# Shaping a minibinder for a DinB family protein

A tryptophan, with its broad indole ring, stands on a helix at the heart of this binding site. The target is a DinB family protein from Chloroflexota, and its partner is a 79-residue minibinder.

Target sequence: MIEQPSTLAPFYQGWDVYQQHLVKAIAPLTSEQLALRVAPHLRDIDTLVRHIIGARARWSHYVLQIGDERLRTIGEWDRPTQPVRSAAELVSGLEITWQALQNALERWTPADLQEILRDVDEDTQDEETFTRQWVIWHLIEHDMHHGGELSFALGVHQLPAIDL

Starting binder sequence: RHFVFDEKEWELPYLMMAGIFKGDKKKTKEGIELLKKIENKEIKKRFKYVFGEGLRQRYYAHKDDEDLEDLFDLYNSVP

Predicted complex (target, then binder):
């Protein structure tokens, strides 16, 4: 008997395909290629990809409260003091963060979208609130926004871009 | 930061994901057509943004594909 889960996964099916595009674009890159920039004052590909990963990890760990403790460390990857990462490390970060999101989408139901989530700034004690739906969509937009940046940077340097 | 999808708008994420991310031009067209009918301005704005990013990224890979020009025209007709 095949069971059709009433979770969020069917409604966000396809985000996994975009994840695969990100991995495919990054996996073959050398450290020299990861250091490429569109222009001298803009961030390099390595830093851009670390930002995609870091944002996924921080929203997942601190706000959505999903995944395991690796996400705390990965969430720091885009801080200015952090080292550049190899293609293999970047792929690992993409896969670990994606697995947390995918597992959660397979568990959450439509009713969960209305849940109010909280993020408290440790320094100011200011609180921000979000619906779970807003956070999920913010992450999709973040992936797409920076994926477009990544695709442009790759294309400027005649490397294979994201092929939708 | 507190929006929630209207029940009738649930088809839109599916059409977007299948159309844009999987390269299904028919579902992309269907998603853009549905987007025109969405009354919630925030949902329309956010989905329109993702459709646009997807079409632009597809254009980078397939700039000579005449079907993409038709999809851009349809996308640009969304208010």
């Amino acid at each position: 008997m095949i069971e059709q889960p009433s979770t969020l996964a069917p409604f966000y099916q396809g985000w996994d395909v975009y994840q695969q595009h990100l991995v495919k674009a990054i996996a073959p890159l050398t450290s020299e290629q990861l250091a490429l920039r569109v222009a001298p004052h803009l961030r390099d590909i390595d830093t851009l990809v670390r930002h995609i990963i870091g944002a996924r990890a921080r929203w997942s760990h601190y706000v959505l409260q999903i995944g395991d403790e690796r996400l705390r460390t990965i969430g720091e990857w885009d801080r200015p003091t952090q080292p550049v990462r190899s293609a293999a490390e970047l792929v690992s970060g993409l896969e670990i963060t994606w697995q947390a999101l995918q597992n959660a989408l397979e568990r959450w139901t439509p009713a969960d979208l209305q849940e109010i989530l909280r993020d408290v700034d440790e320094d100011t004690q200011d609180e921000e609130t979000f619906t779970r739906q807003w956070v999920i969509w913010h992450l999709i937009e973040h992936d797409m926004h920076h994926g477009g940046e990544l695709s442009f940077a790759l294309g400027v340097h005649q490397l294979p871009a994201i092929d939708l | 930061r507190h929006f929630v999808f209207d029940e009738k708008e649930w088809e839109l994420p599916y059409l977007m994901m299948a159309g844009i991310f999987k390269g299904d031009k028919k579902k992309t067209k269907e998603g853009i057509e549905l987007l025109k009918k969405i009354e919630n301005k925030e949902i329309k704005k956010r989905f329109k943004y993702v459709f646009g990013e997807g079409l632009r990224q597809r254009y980078y890979a397939h700039k000579d594909d005449e079907d993409l020009e038709d999809l851009f025209d349809l996308y640009n007709s969304v208010p």

Every structure and binding effect described here is predicted by computation, and none is measured at the bench.

That tryptophan is target W137, followed along its helix by I140, E141, M144 and H145. The starting binder meets this surface with its first and third helices, while its N-terminal loop runs beside the target strand from E128 to T131. Each candidate makes one substitution in the parent, the best binder design so far, and is compared with it.

## K37E

What happens if we reverse a charge on binder helix 2, turning lysine into glutamate?

Prediction: K37E is expected to enhance affinity. Neither residue makes steady contact with the target. Elsewhere, binder Y60 comes to rest against target S151, while binder M17 leaves target W137 and I140. These shifts do not clearly explain the gain, though a better overall charge balance is possible. This candidate becomes the parent.

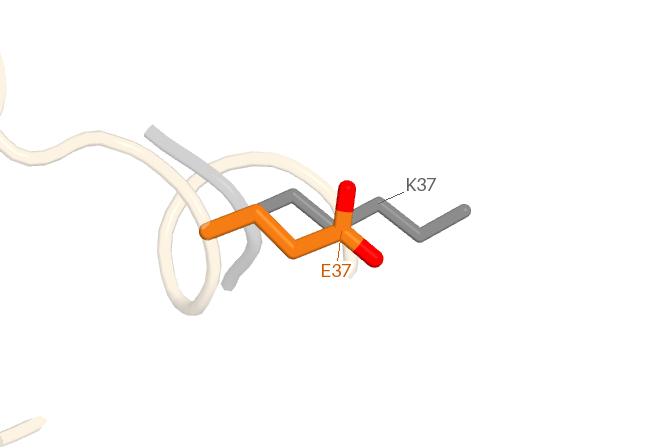
Binder K37E, with the old side chain gray and the new one orange; target residues, blue in these close-ups, are too distant to be drawn here. Only one of the repeated predictions is pictured each time, with dashes for its possible hydrogen bonds; the discussion ignores those that don't recur across predictions.

## R46N

On binder helix 3, what follows from exchanging a long, positive arginine for a short, neutral asparagine?

Prediction: R46N is predicted to bind far more weakly. In the parent, R46 lies along target W134 and W137 and forms a salt bridge with target E141. The candidate cannot be placed reliably on the target, so its contacts are unknown. Arginine probably suits this spot because it can rest against aromatic rings while reaching an acid, and asparagine lacks both the length and the charge. R46 stays.

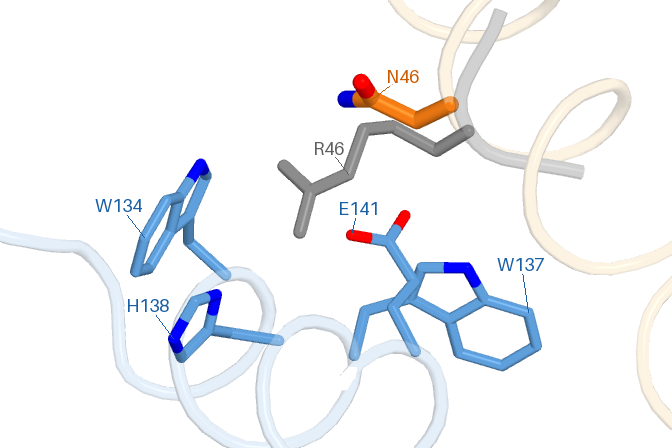
Binder R46N, overlaid on the parent's pose, with target W134, W137, H138 and E141.

## F47I

One position along, how does a branched isoleucine compare with phenylalanine?

Prediction: F47I is expected to leave affinity about unchanged. Both side chains contact target W137, which suggests that a hydrophobic group serves here with or without a ring. Binder M17 and V50 gain contact with target I140, and a backbone hydrogen bond links binder R46 with target W137, without a clear net benefit. The parent keeps F47.

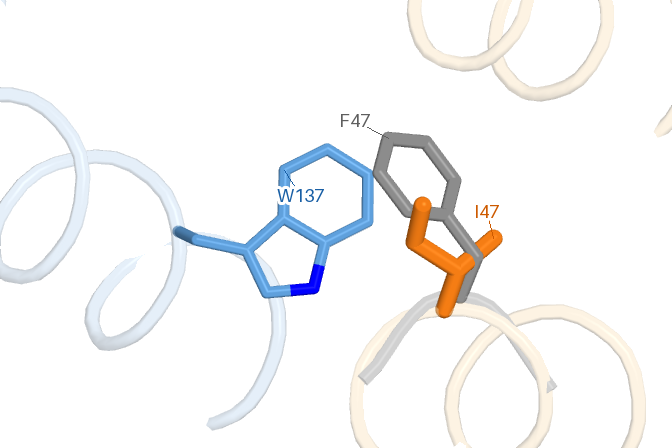
Binder F47I beside target W137.

## W10D

Suppose the tryptophan on binder helix 1 becomes a small, negative aspartate. Which way does the prediction move?

Prediction: The W10D candidate is predicted to bind more tightly. W10 rests against target F11 and L113, whereas D10 has no lasting target partner. The rest of the interface adjusts: binder M16 reaches target M144, binder M17 returns to W137, and binder Y60 moves from target S151 to G155. Binder R46 slips off W137, and binder R58 loses its hydrogen bond to the backbone of target L164.

Removing the bulky ring may let helix 1 settle more favorably, though the contacts do not establish this. A hydrophobic contact is not always worth keeping. D10 is carried forward with E37.

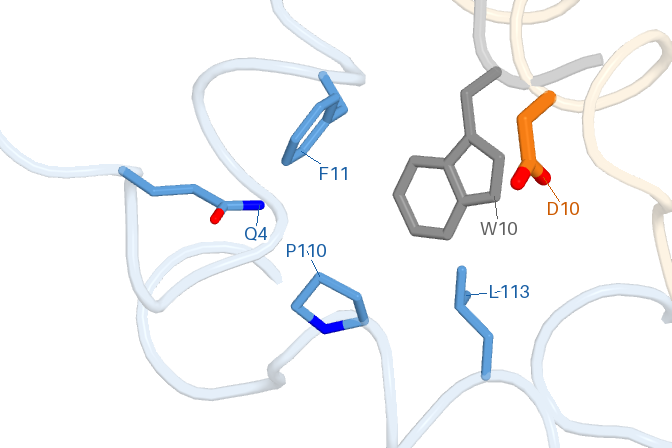
Binder W10D with target Q4, F11, P110 and L113.

## E53Y

What would you expect from a tyrosine in place of glutamate 53 on binder helix 3?

Prediction: E53Y is expected to reduce affinity sharply. The parent's E53 lies against target M144, and the candidate yields no dependable bound arrangement. Aromatic rings often pair well with methionine, but this one may be too bulky, or the lost negative charge may matter. The parent is unchanged.

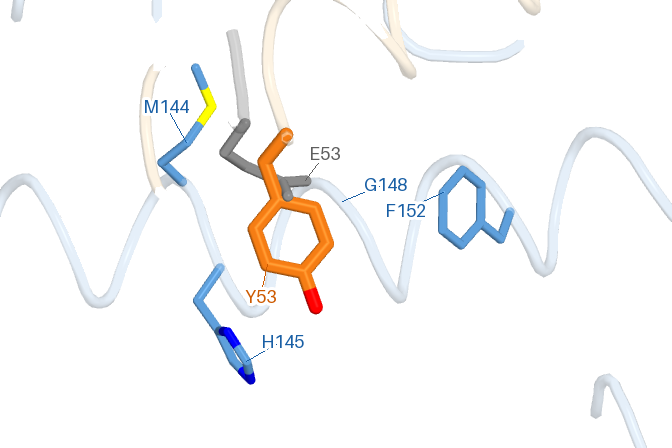
Binder E53Y with target M144, H145, G148 and F152.

## F5Q

In the binder's N-terminal loop, what does a polar glutamine do in place of phenylalanine 5?

Prediction: With F5Q, the design is predicted to bind much worse. F5 leans on target Q133, while Q5 finds no steady partner. Binder R1 also loses its salt bridge to target E128, its contact with F130 and its backbone hydrogen bond to T131, although binder R46 regains target W137. The ring may therefore help hold the whole loop beside the target strand. F5 is retained.

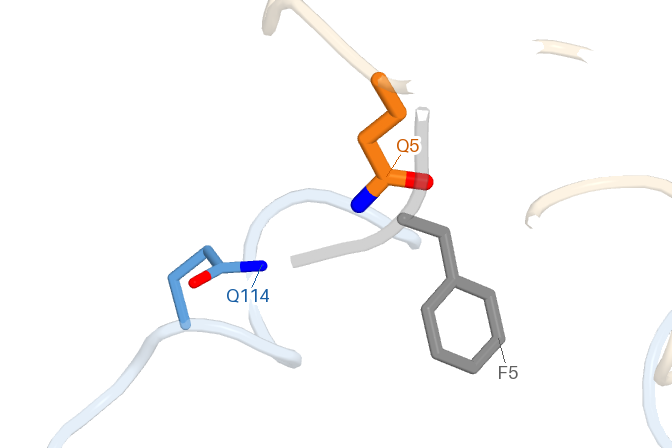
Binder F5Q, with the parent overlaid on the candidate's pose and target Q114 drawn.

## I20V

Valine is one carbon smaller than isoleucine. How does that exchange play out on binder helix 1?

Prediction: I20V is expected to reduce affinity greatly. I20 only grazes target M144 and L164, and V20 keeps just the light touch on L164. Binder M16 loses target M144 and binder F21 loses target I140, while binder P13, M17 and V50 pick up target Y12, I140 and W137, respectively. The direct contacts hardly account for so large an effect; perhaps isoleucine helps position its neighbors. I20 remains.

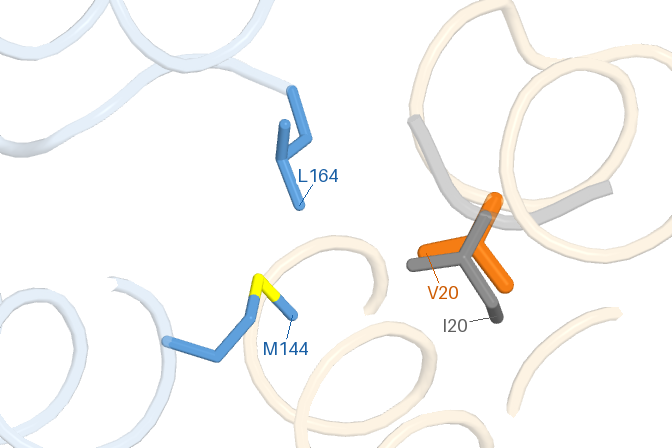
Binder I20V near target M144 and L164.

## R56P

What if proline replaces arginine 56 on binder helix 3?

Prediction: R56P is predicted to bind far worse. R56 merely brushes target G148 and E149, yet with proline no trustworthy complex emerges. The likely cause lies in the backbone: proline has no amide hydrogen to donate and tends to kink a helix, and this helix carries much of the interface. The substitution is dropped.

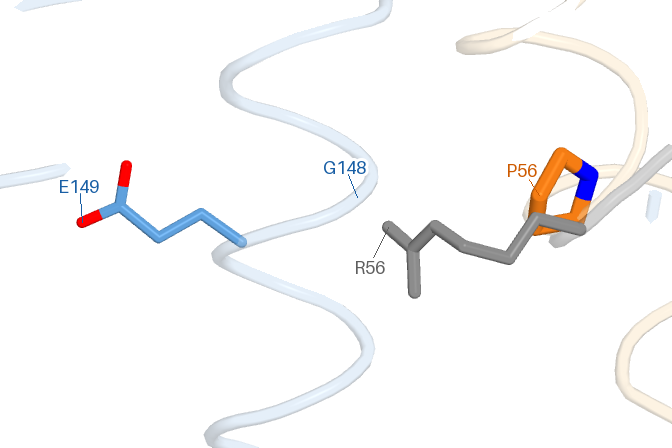
Binder R56P, overlaid on the parent's pose, with target G148 and E149.

## P13F

Now take proline 13 on binder helix 1. What comes of making it phenylalanine?

Prediction: P13F is predicted to bind better. Proline contacts only target W137, whereas phenylalanine also reaches target Y12 and I140. Binder R46 and V50 gain contact with W137 too, while binder M16 gives up target M144 and binder M17 gives up target Q13 and W15. The larger ring plausibly covers a hydrophobic patch that proline leaves partly open. F13 joins D10 and E37 in the parent.

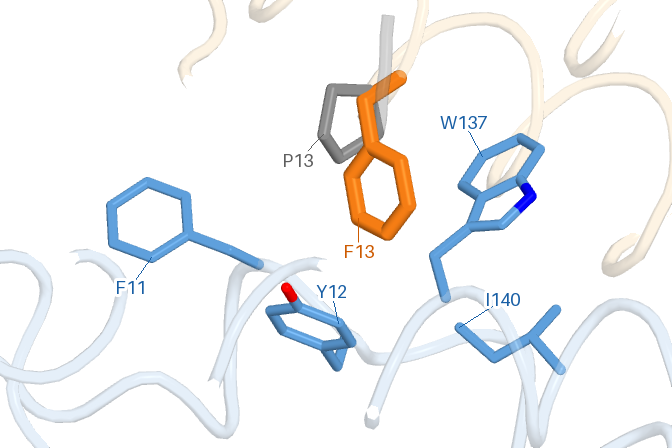
Binder P13F with target F11, Y12, W137 and I140.

## G54Y

How does binder helix 3 respond when glycine 54 acquires a tyrosine side chain?

Prediction: A large reduction in affinity is expected for G54Y. Glycine sits just within reach of target M144 and L164, and tyrosine presses against both. Binder R1 adds a backbone hydrogen bond with target T129, and binder M17 reaches target I140. These added contacts do not explain the loss. Glycine may allow a close approach of the helix that a large ring strains. The parent keeps G54.

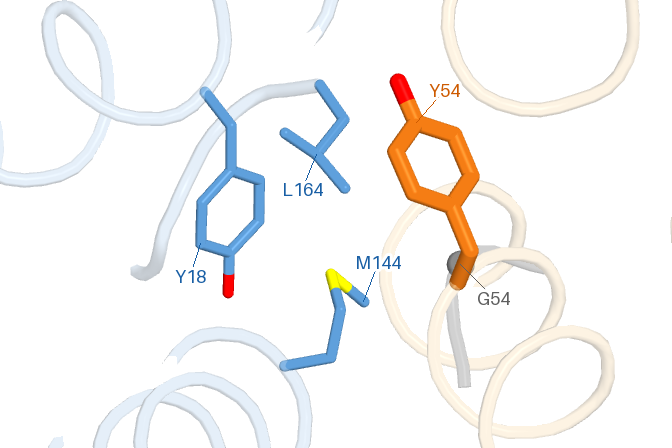
Binder G54Y with target Y18, M144 and L164.

## F21D

Back on binder helix 1, what is the effect of aspartate in place of phenylalanine 21?

Prediction: F21D is predicted to bind much more weakly. F21 nestles among target G14, Y18, I140 and M144, a largely nonpolar setting, and the candidate's placement is too uncertain to interpret. Either losing the ring or introducing a charge could be responsible, and this candidate alone cannot separate the two. It is set aside.

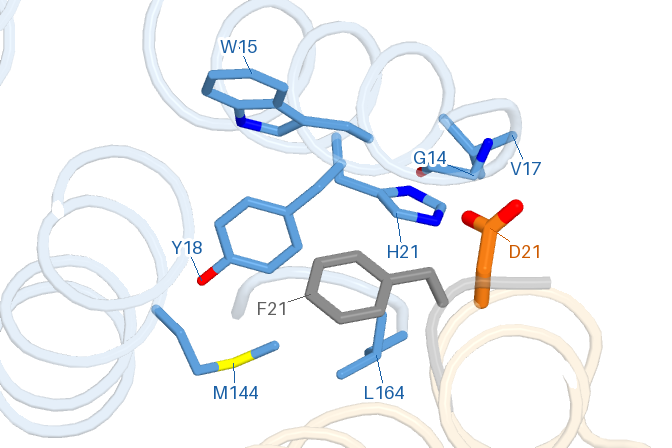
Binder F21D, overlaid on the parent's pose, with target residues including G14, W15, Y18 and M144.

## F21N

And what about asparagine at the same position?

Prediction: F21N is predicted to bind about as well as the parent. N21 gives up target Y18, I140 and M144, but stays against G14 and hydrogen bonds to its backbone. Binder V4 gains target Q114 and T131, and binder F5 forms a backbone hydrogen bond with target Q133, while binder Y49 loses target E141.

The ring is evidently replaceable. Since asparagine and aspartate are nearly the same size, the trouble with aspartate is probably its charge, or its inability to donate that hydrogen bond to G14. With no clear gain, F21 stays.

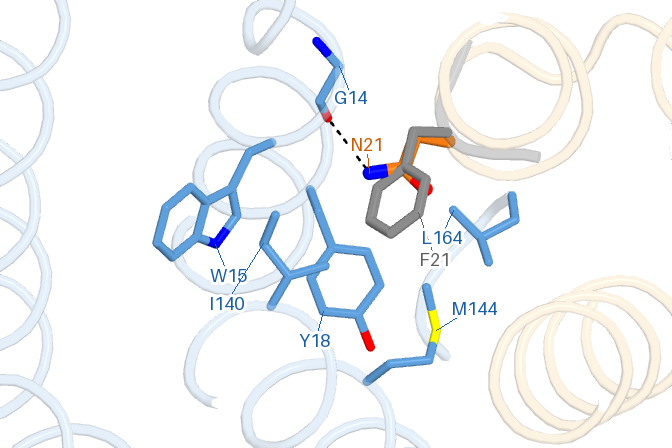
Binder F21N with target G14, W15, Y18, I140, M144 and L164.

## R1N

What changes when the binder's first residue goes from arginine to asparagine?

Prediction: Little change in affinity is expected from R1N. The salt bridge to target E128 becomes a hydrogen bond, while the contacts with target F130 and W134 and the backbone pairing with T131 persist. A positive charge appears optional here. The parent retains R1.

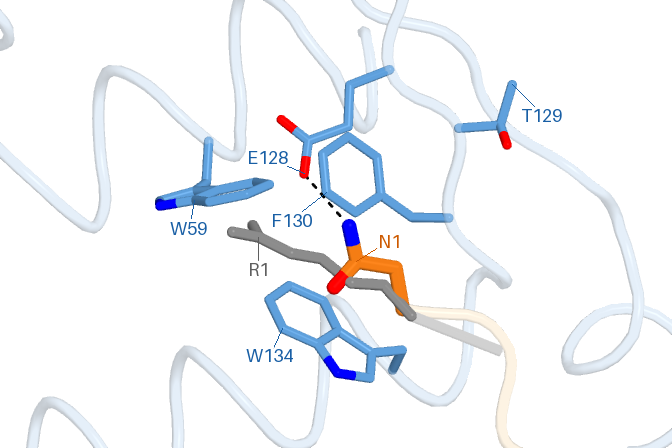
Binder R1N with target W59, E128, T129, F130 and W134.

## E53R

Return to glutamate 53 on binder helix 3. How does arginine fare there?

Prediction: E53R is expected to reduce affinity substantially. The side chain trades target M144 for G148, and binder M17 gains target I140. Both tyrosine and arginine are larger than glutamate, and both remove its negative charge, so size or charge could explain the two results. E53 is kept.

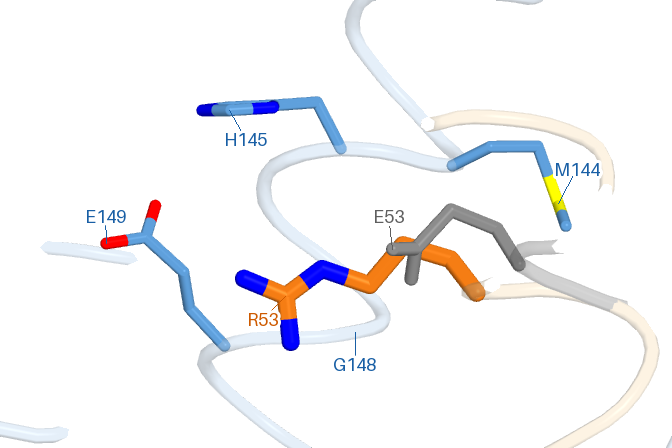
Binder E53R with target M144, H145, G148 and E149.

## Q57H

Glutamine and histidine are both polar. What does swapping one for the other do at position 57 of binder helix 3?

Prediction: The Q57H candidate is predicted to bind far more weakly. Q57 hydrogen bonds to target Y18 and the backbone of M144, and lies against G148 and L164. H57 makes neither bond and contacts target I162 and L164. The binder's N-terminal loop shifts as well: R1 leaves target F130, T131 and W134, and both R1 and F3 pair with the backbone of target T129. Glutamine's flexible amide seems to offer a geometry that the ring cannot match. Q57 stays.

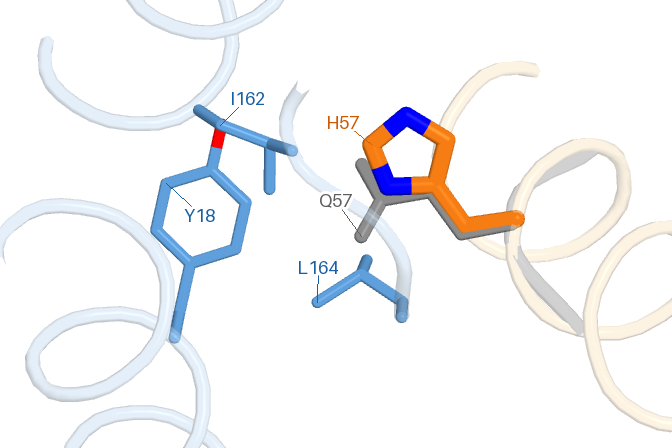
Binder Q57H, with the parent overlaid on the candidate's pose, beside target Y18, I162 and L164.

## R1S

What do you expect if the binder begins with a small serine instead of arginine?

Prediction: R1S is expected to leave affinity essentially as it is. Serine loses the link to target E128 but keeps the contacts with F130 and W134 and the backbone pairing with T131. Together with R1N, this suggests that the main chain matters more here than the side chain. The substitution is not carried forward.

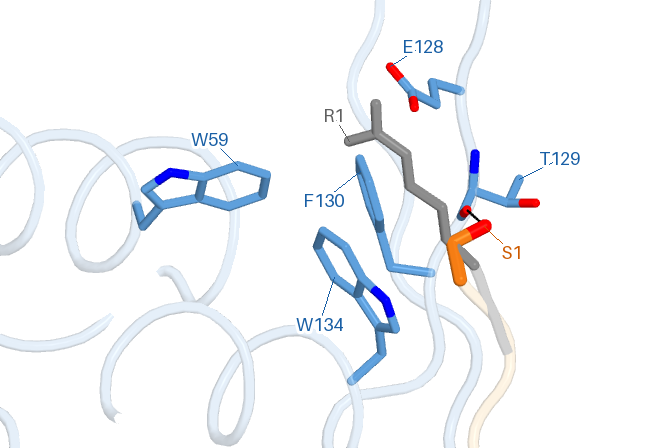
Binder R1S with target W59, E128, T129, F130 and W134.

## The resulting design

The best design overall combines K37E, W10D and P13F, and it is predicted to bind far more tightly than the starting binder, with a confidently modelled interface.

Final binder sequence: RHFVFDEKEDELFYLMMAGIFKGDKKKTKEGIELLKEIENKEIKKRFKYVFGEGLRQRYYAHKDDEDLEDLFDLYNSVP

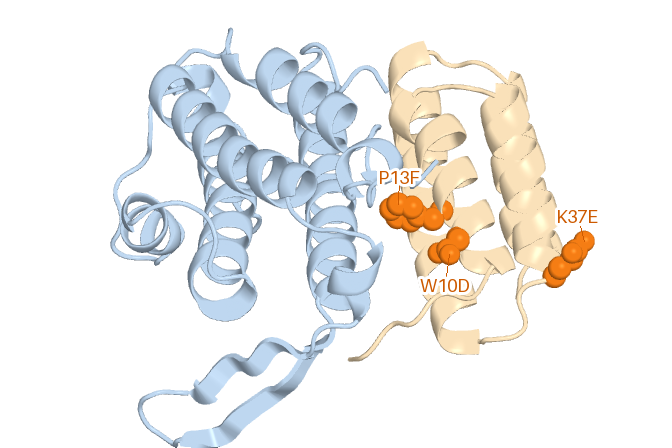
The whole final complex, with the target pale blue, the binder pale orange and the side chains from W10D, P13F and K37E as orange spheres.

## What does this target want from a binder?

The predictions favor hydrophobic cover around target W137. Binder F13 spans target Y12, W137 and I140, supported at W137 by binder F3, F5, M16, V50 and either phenylalanine or isoleucine at 47. They also favor well-placed polar groups on helix 3: binder R46 for the salt bridge to target E141, and binder Q57 for hydrogen bonds to target Y18 and the M144 backbone.

Near target M144, the favored binder residues are isoleucine at 20, glutamate at 53 and glycine at 54. Acidic residues are preferred at binder positions 10 and 37, though neither steadily contacts the target. Position 21 accepts phenylalanine or asparagine. Position 1 accepts arginine, asparagine or serine, each preserving the backbone pairing with target T131.

In the binder, the predictions argue against glutamine at 5, aspartate at 21, shorter side chains at 20 and 46, extra bulk at 53 and 54, proline at 56 and histidine at 57.